# Fitting a minibinder to a Methanosarcina cofactor biosynthesis domain

A loop histidine, set just beyond an aspartate and a glutamine, was the landmark of this site. It belonged to the target, a dinitrogenase iron-molybdenum cofactor biosynthesis domain-containing protein from Methanosarcina. All structures and binding effects described here, however plausible, were computed rather than measured.

Target sequence: MDTECTILNEVAKQSSETFKVAVTSKNGKLVDQHFGQTTDFMIFEITGGDYKFLETRSTKKYCNGGNELNNGYHRRKEAIETISDCDALLSMKIGLGAQKKLGEFGIDCVEYCYTVERGLKYLQIMRSKKSEKN

Starting 86-residue minibinder: QRILKKELKMTLEANGNKVDAKLSAYRDEDDGEIYDYVELELTHKGEYHSFYAIEENYDALREVLEDILGDEEAVEIIMEAIKSLQ

The predicted pose of the binder on its target:
Amino acid sequence: MDTECTILNEVAKQSSETFKVAVTSKNGKLVDQHFGQTTDFMIFEITGGDYKFLETRSTKKYCNGGNELNNGYHRRKEAIETISDCDALLSMKIGLGAQKKLGEFGIDCVEYCYTVERGLKYLQIMRSKKSEKN
Amino acid sequence: QRILKKELKMTLEANGNKVDAKLSAYRDEDDGEIYDYVELELTHKGEYHSFYAIEENYDALREVLEDILGDEEAVEIIMEAIKSLQ
């Protein structure tokens, strides 16, 4: 009964329940990329008990045409901007500096090295527990 | 900026289908941190798949490869090759 058929409070809570997850994966099967080195992010949307793939986003490769070829700060900045609308990041490795910066943008960082499917389910469960804690 | 350390190419069969695999061991750097991994690229039934492998994800990678190839022996051969390049 209190699960979701209801009042504005549940709708307000549910309006944040649809959330975007960026996943660093080469093909959507395994979470196998490092946040600091990947050029692509797979974007998923979680709604209630389901998830769906939305799109793949690529960071700008300014090392080919820009002047910031060897600066990890600029690569991290571009990566964060690429996923700035996401609520969470699921990645095999996320450097501590990147985790702090992503947290400043409200992005929950999850280091994960199993399948994408399990990772998305894990994240859904963890965010549900966080929401119940009040 | 990543450094290729070793490379291995192999061809094998999985359930009667050809599998071409290329394994590349890299050393890479991010924000002053050094890390090593193996990139696995394989072609099976005309489909390309690629993965980064580190010891922490070997079990997950094995599971995914079993789903792709449907042949535990082929998967184990690939996993042993990955381990040999670490």

Each mutant was made from, and compared with, the best design so far, called the template. Substitutions always refer to the binder.

## 1. Mutant A60→E

The binder's A60, in helix 1, rested against target Y114. Following A60→E, predicted binding was sharply reduced. No reliable complex emerged, and the template stayed. A long, charged side chain probably could not fit where a methyl group had sat.

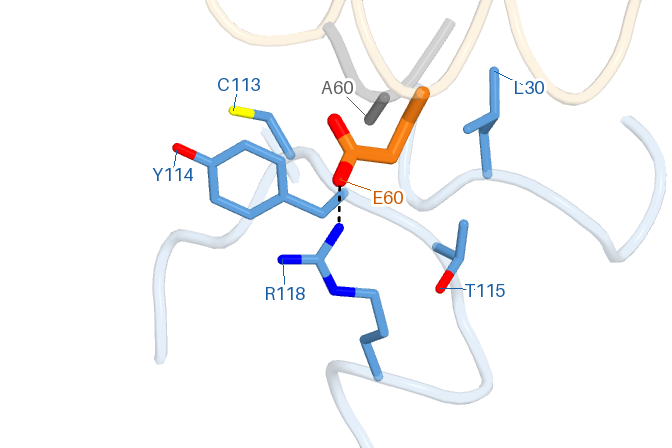
A60→E near target L30, Y114 and T115, with the old side chain gray, the new one orange and target residues blue. Each close-up shows one of several predicted models, with close polar atoms joined by dashes; the description keeps to bonds found in a majority of the models.

## 2. Mutant Y35→S + I54→L

Y35, on strand 3, lay against target H34, while the loop residue I54 met target M92. Where these substitutions were made, predicted affinity fell steeply. The mutant had no dependable placement and was dropped. Serine removed a ring and leucine moved a branch point, so either could have spoiled the fit.

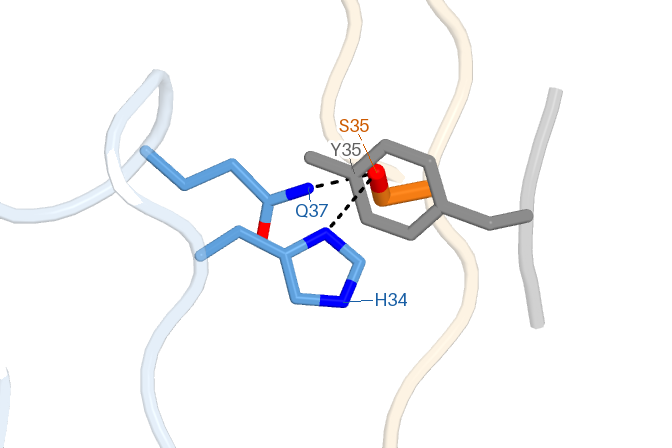
Y35→S beside target H34 and Q37.

## 3. Mutant Q1→W + F51→I

Q1 had no lasting target contact, whereas F51, on strand 4, leaned on target L30. The binder was changed at both positions, and what followed was a severe predicted impairment. Its position became uncertain, and the template stood. F51→I was the likelier suspect because it lay at the interface, but it was not tested alone.

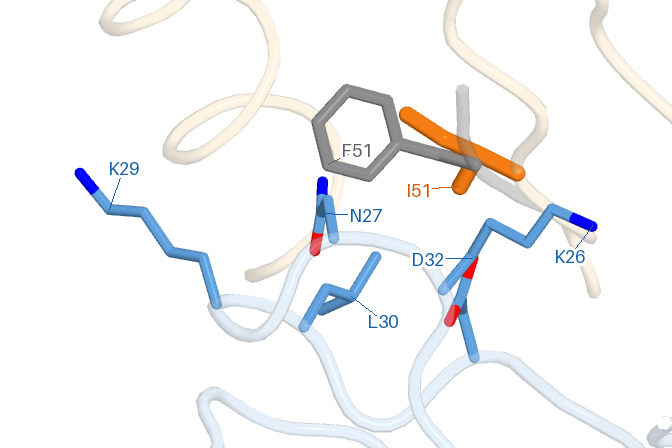
F51→I near target K29, L30 and D32.

## 4. Mutant D31→N + E56→D + L61→Y

In the binder's loops, D31 formed a salt bridge with target R76 and E56 grazed target C113. L61, in helix 1, met target L30. Following these substitutions, modelled binding was greatly weakened, with no trustworthy arrangement of the chains. Lost charge or a crowding tyrosine might have been responsible. None was kept.

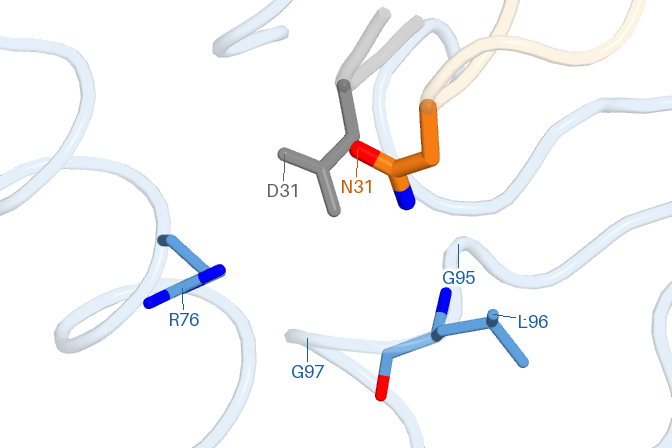
D31→N near target R76 and L96.

## 5. Mutant H49→N + D59→E + E72→K

H49, on strand 4, only brushed target K29, and the helical residues D59 and E72 had no steady partners. Where all three were replaced, predicted affinity climbed, and this mutant became the template.

N49 hydrogen-bonded to target N27, E59 lightly touched target Y114, and K72 stayed clear. Binder D28 and S50 lost their packing against target Q37 and K26, respectively. An amide pairing with an amide was an attractive explanation, although the gain belonged to the whole set.

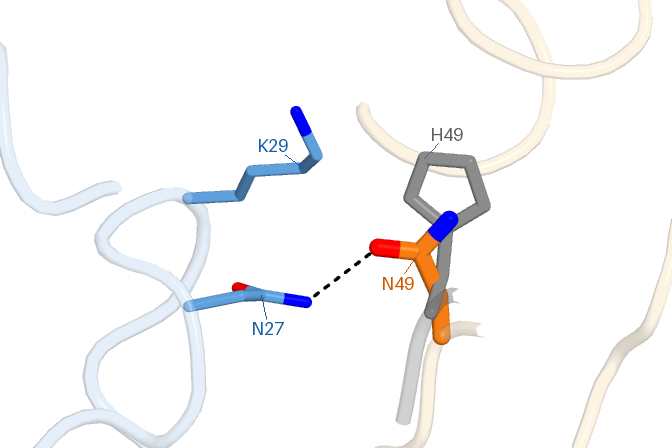
H49→N beside target N27 and K29.

## 6. Mutant Y35→W + Y37→Q + N57→W

Y35 contacted target H34, its strand neighbour Y37 had no steady contact in this template, and the loop residue N57 met target C113. The binder took all three substitutions, and a large predicted loss followed. It could not be placed reliably and was set aside. The tryptophans may have demanded more room than the surface offered.

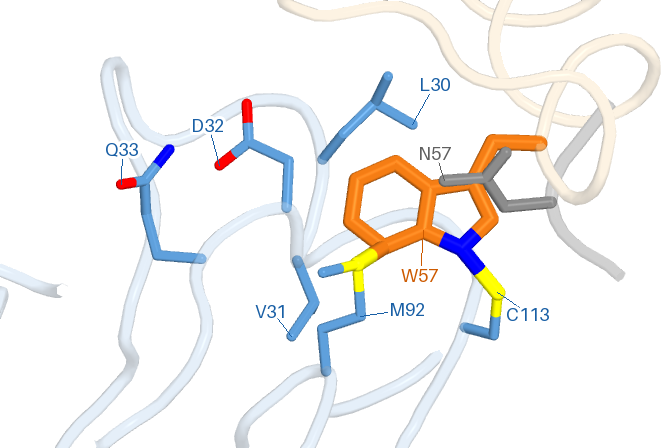
N57→W near target L30, M92 and C113.

## 7. Mutant S50→W + E63→Q

S50, on strand 4, skimmed target K26, N27 and D32, while E63, in helix 1, made a salt bridge with target R118. Following these substitutions, computed binding was much reduced. No convincing complex formed, so the template remained. Tryptophan might have crowded the target's loop, and neutral glutamine could not preserve the charge pair.

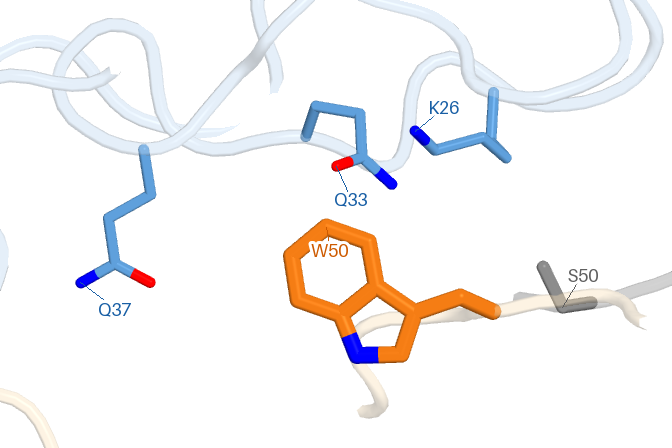
S50→W near target K26, Q33 and Q37.

## 8. Mutant I54→Y

I54 sat against target M92. Where tyrosine replaced it, predicted affinity was roughly preserved, and the template was unchanged.

Y54 kept the M92 contact, reached target H34 and hydrogen-bonded to target Q37. Binder E33 also gained a salt bridge with target K93. The contacts did not explain why this richer interface brought no clear benefit.

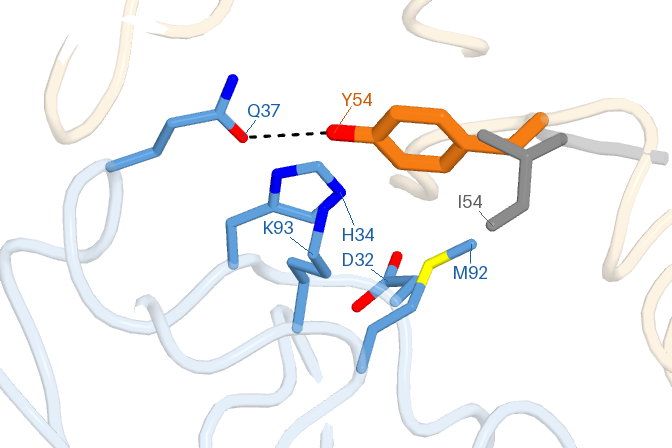
I54→Y among target H34, Q37, M92 and K93.

## 9. Mutant Y35→R + N49→D

Y35 lay on target H34, and N49 hydrogen-bonded to target N27. The binder received a charge at each position, and what followed was a large predicted impairment. Neither was carried forward.

R35 still met H34, and D49 kept its hydrogen bond while adding a salt bridge to target K29. These contacts did not account for the loss. Perhaps arginine matched the histidine ring less well, or the new charges gave up too much contact with water.

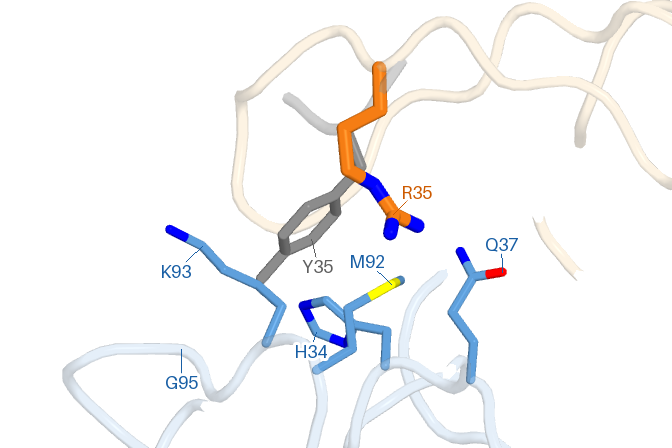
Y35→R near target H34, M92 and K93.

## 10. Mutant A60→G

A60 still rested on target Y114. Following A60→G, predicted binding was enhanced, and the mutant became the template.

G60 only grazed target L30, Y114 and T115, but binder E63 now packed against T115. Glycine usually costs a helix some stability, yet removing the methyl group may have let this one settle closer. Limited space would also explain the result with glutamate.

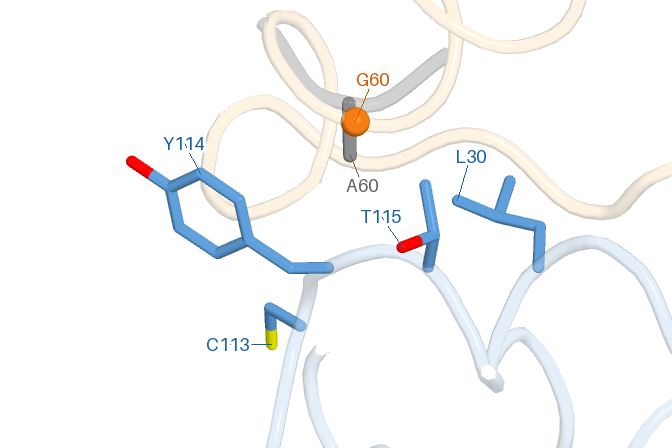
A60→G facing target L30, Y114 and T115.

## 11. Mutant D28→H + E29→Q + F51→H

On strand 2, D28 lay against target Q37 and E29 made a backbone hydrogen bond to it. F51 met target L30. Where these residues were replaced, modelled affinity dropped heavily. The binding arrangement was unresolved, and the template held. A polar histidine may have suited L30 poorly, though the strand 2 substitutions could also have been responsible.

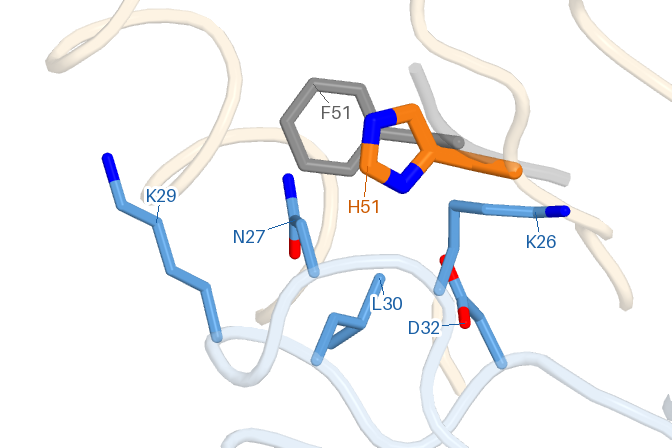
F51→H near target K29, L30 and D32.

## 12. Mutant I54→Y + E80→N

I54 contacted target M92, and E80, in helix 2, had no steady target contact. The binder was changed at both, and a predicted enhancement followed, making this the template.

Y54 again spanned target H34 and M92 and hydrogen-bonded to target Q37. Binder D28 gained a hydrogen bond to Q37, while N80 remained uninvolved. Tyrosine's ring and hydroxyl suited this mixed surface, but it had been neutral in mutant 8. The gain may therefore have depended on N80 or on the G60 now present.

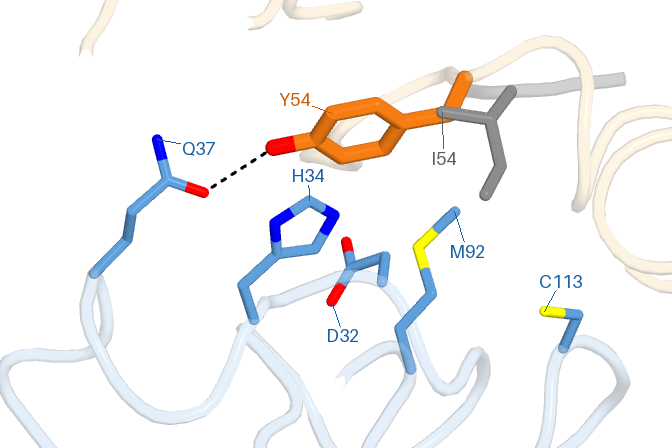
I54→Y beside target H34, Q37 and M92.

## 13. Mutant D30→E

D30, on strand 2, lay against target G36 and Q37. Following D30→E, predicted binding was essentially unaltered, so the template stayed.

E30 kept the same partners, although binder D28 and S50 lost hydrogen bonds to target Q37 and K26, respectively. The position apparently had room for either acid.

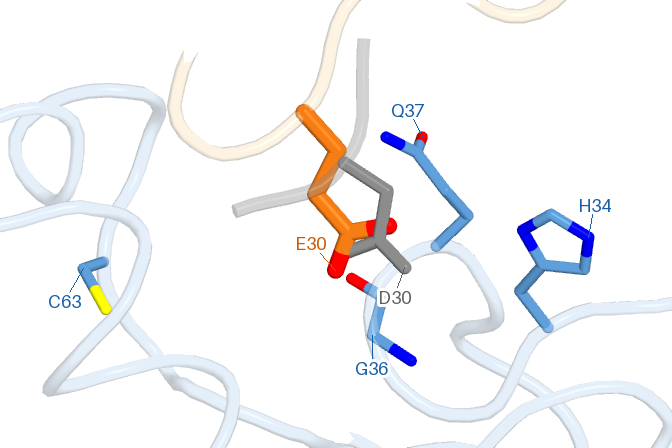
D30→E beside target G36 and Q37.

## 14. Mutant F51→T

F51 covered target K29 and L30. Where threonine took its place, predicted affinity held about level, and the template was retained.

T51 hydrogen-bonded to target D32. Binder E29 regained its backbone bond to target Q37, and binder D30 bonded to target H34. Meanwhile, binder D28 lost its bond to Q37 and binder E63 its packing on target R118. New polar contacts seemed to offset the losses, so a ring was not essential here.

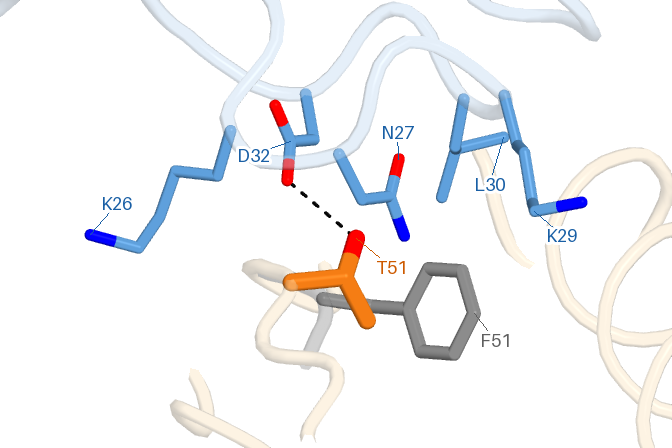
F51→T near target K29, L30 and D32.

## 15. Mutant G32→R + Y52→F + Y54→L

The loop residue G32 had no steady partner. Y52, on strand 4, lay against target K26, D32 and Q33, with a backbone hydrogen bond to D32. Y54 bridged target H34, M92 and Q37. The binder was changed at all three, and predicted binding suffered badly. The mutant was discarded.

F52 kept the tyrosine's contacts and R32 found none, but L54 retained only M92, and binder F51 lost target K29. The shorter reach at position 54 plausibly contributed, although replacing a glycine could also have strained its loop.

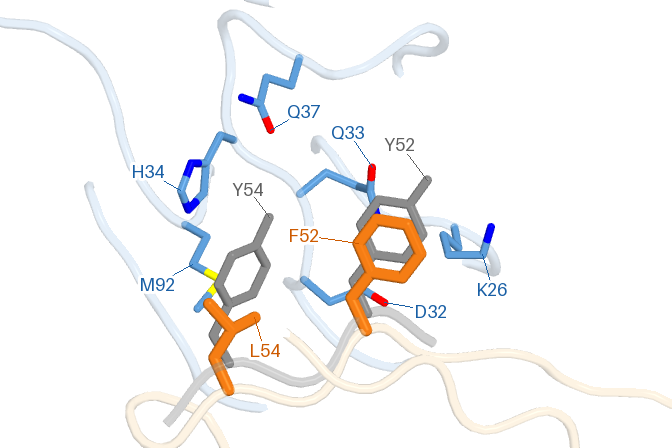
Y52→F + Y54→L near target K26, D32, Q33, H34 and M92.

## 16. Mutant E29→Y + Y54→R + L61→V

E29 now had no steady contact, Y54 joined target H34, M92 and Q37, and L61 met target L30. Following these substitutions, predicted binding was strongly reduced, and the template stood.

Y29 touched target G65 and made a backbone bond to target Q37. V61 kept L30, but R54 merely brushed M92. Binder D30 shifted from Q37 to H34, binder D28 lost its bond to Q37, and binder F51 lost target K29. The new contacts probably could not repay the disruption around Q37, though no substitution was isolated.

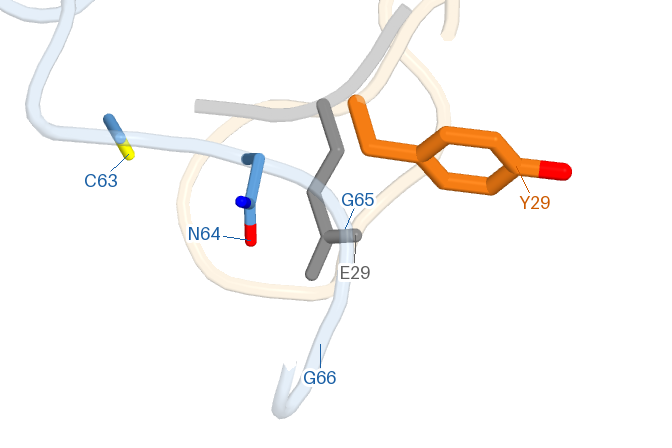
E29→Y near target N64, G65 and G66.

## What this target wants from a binder

The best design was mutant 12, carrying H49→N + I54→Y + D59→E + A60→G + E72→K + E80→N. It was predicted to bind far better than the starting design, with a confidently modelled interface.

Final sequence: QRILKKELKMTLEANGNKVDAKLSAYRDEDDGEIYDYVELELTHKGEYNSFYAYEENYEGLREVLEDILGDKEAVEIIMNAIKSLQ

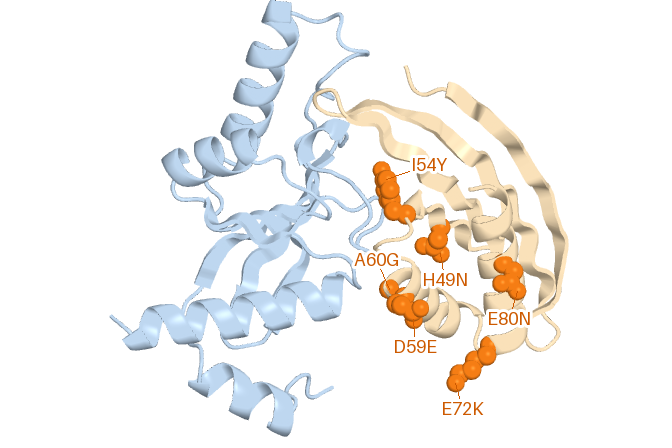
The final complex, with the target pale blue, the binder pale orange and side chains that differ from the start as orange spheres.

The predictions favored a binder whose strand 4 followed the target's loop from K26 to Q33. Small polar residues at binder positions 49 and 50 supplied hydrogen bonds, and Y52 added ring packing and a backbone bond to target D32. Position 51 accepted either phenylalanine's packing or threonine's hydrogen bond. Near target H34, the favored design had tyrosines at binder positions 35 and 54, the latter also reaching target M92 and Q37. Binder D28 and either acid at position 30 lined the Q37 edge.

In helix 1, the predictions favored glycine at position 60, with nonpolar L61 and V64 against target L30. Binder acids E39 and E63 paired with target K26 and R118, respectively.

The clearest thing to avoid was a long, charged side chain at binder position 60. Tryptophan at 35, 50 or 57, and leucine or arginine at 54, also accompanied large predicted losses, though always alongside other substitutions. Added contacts alone were no assurance of better predicted binding.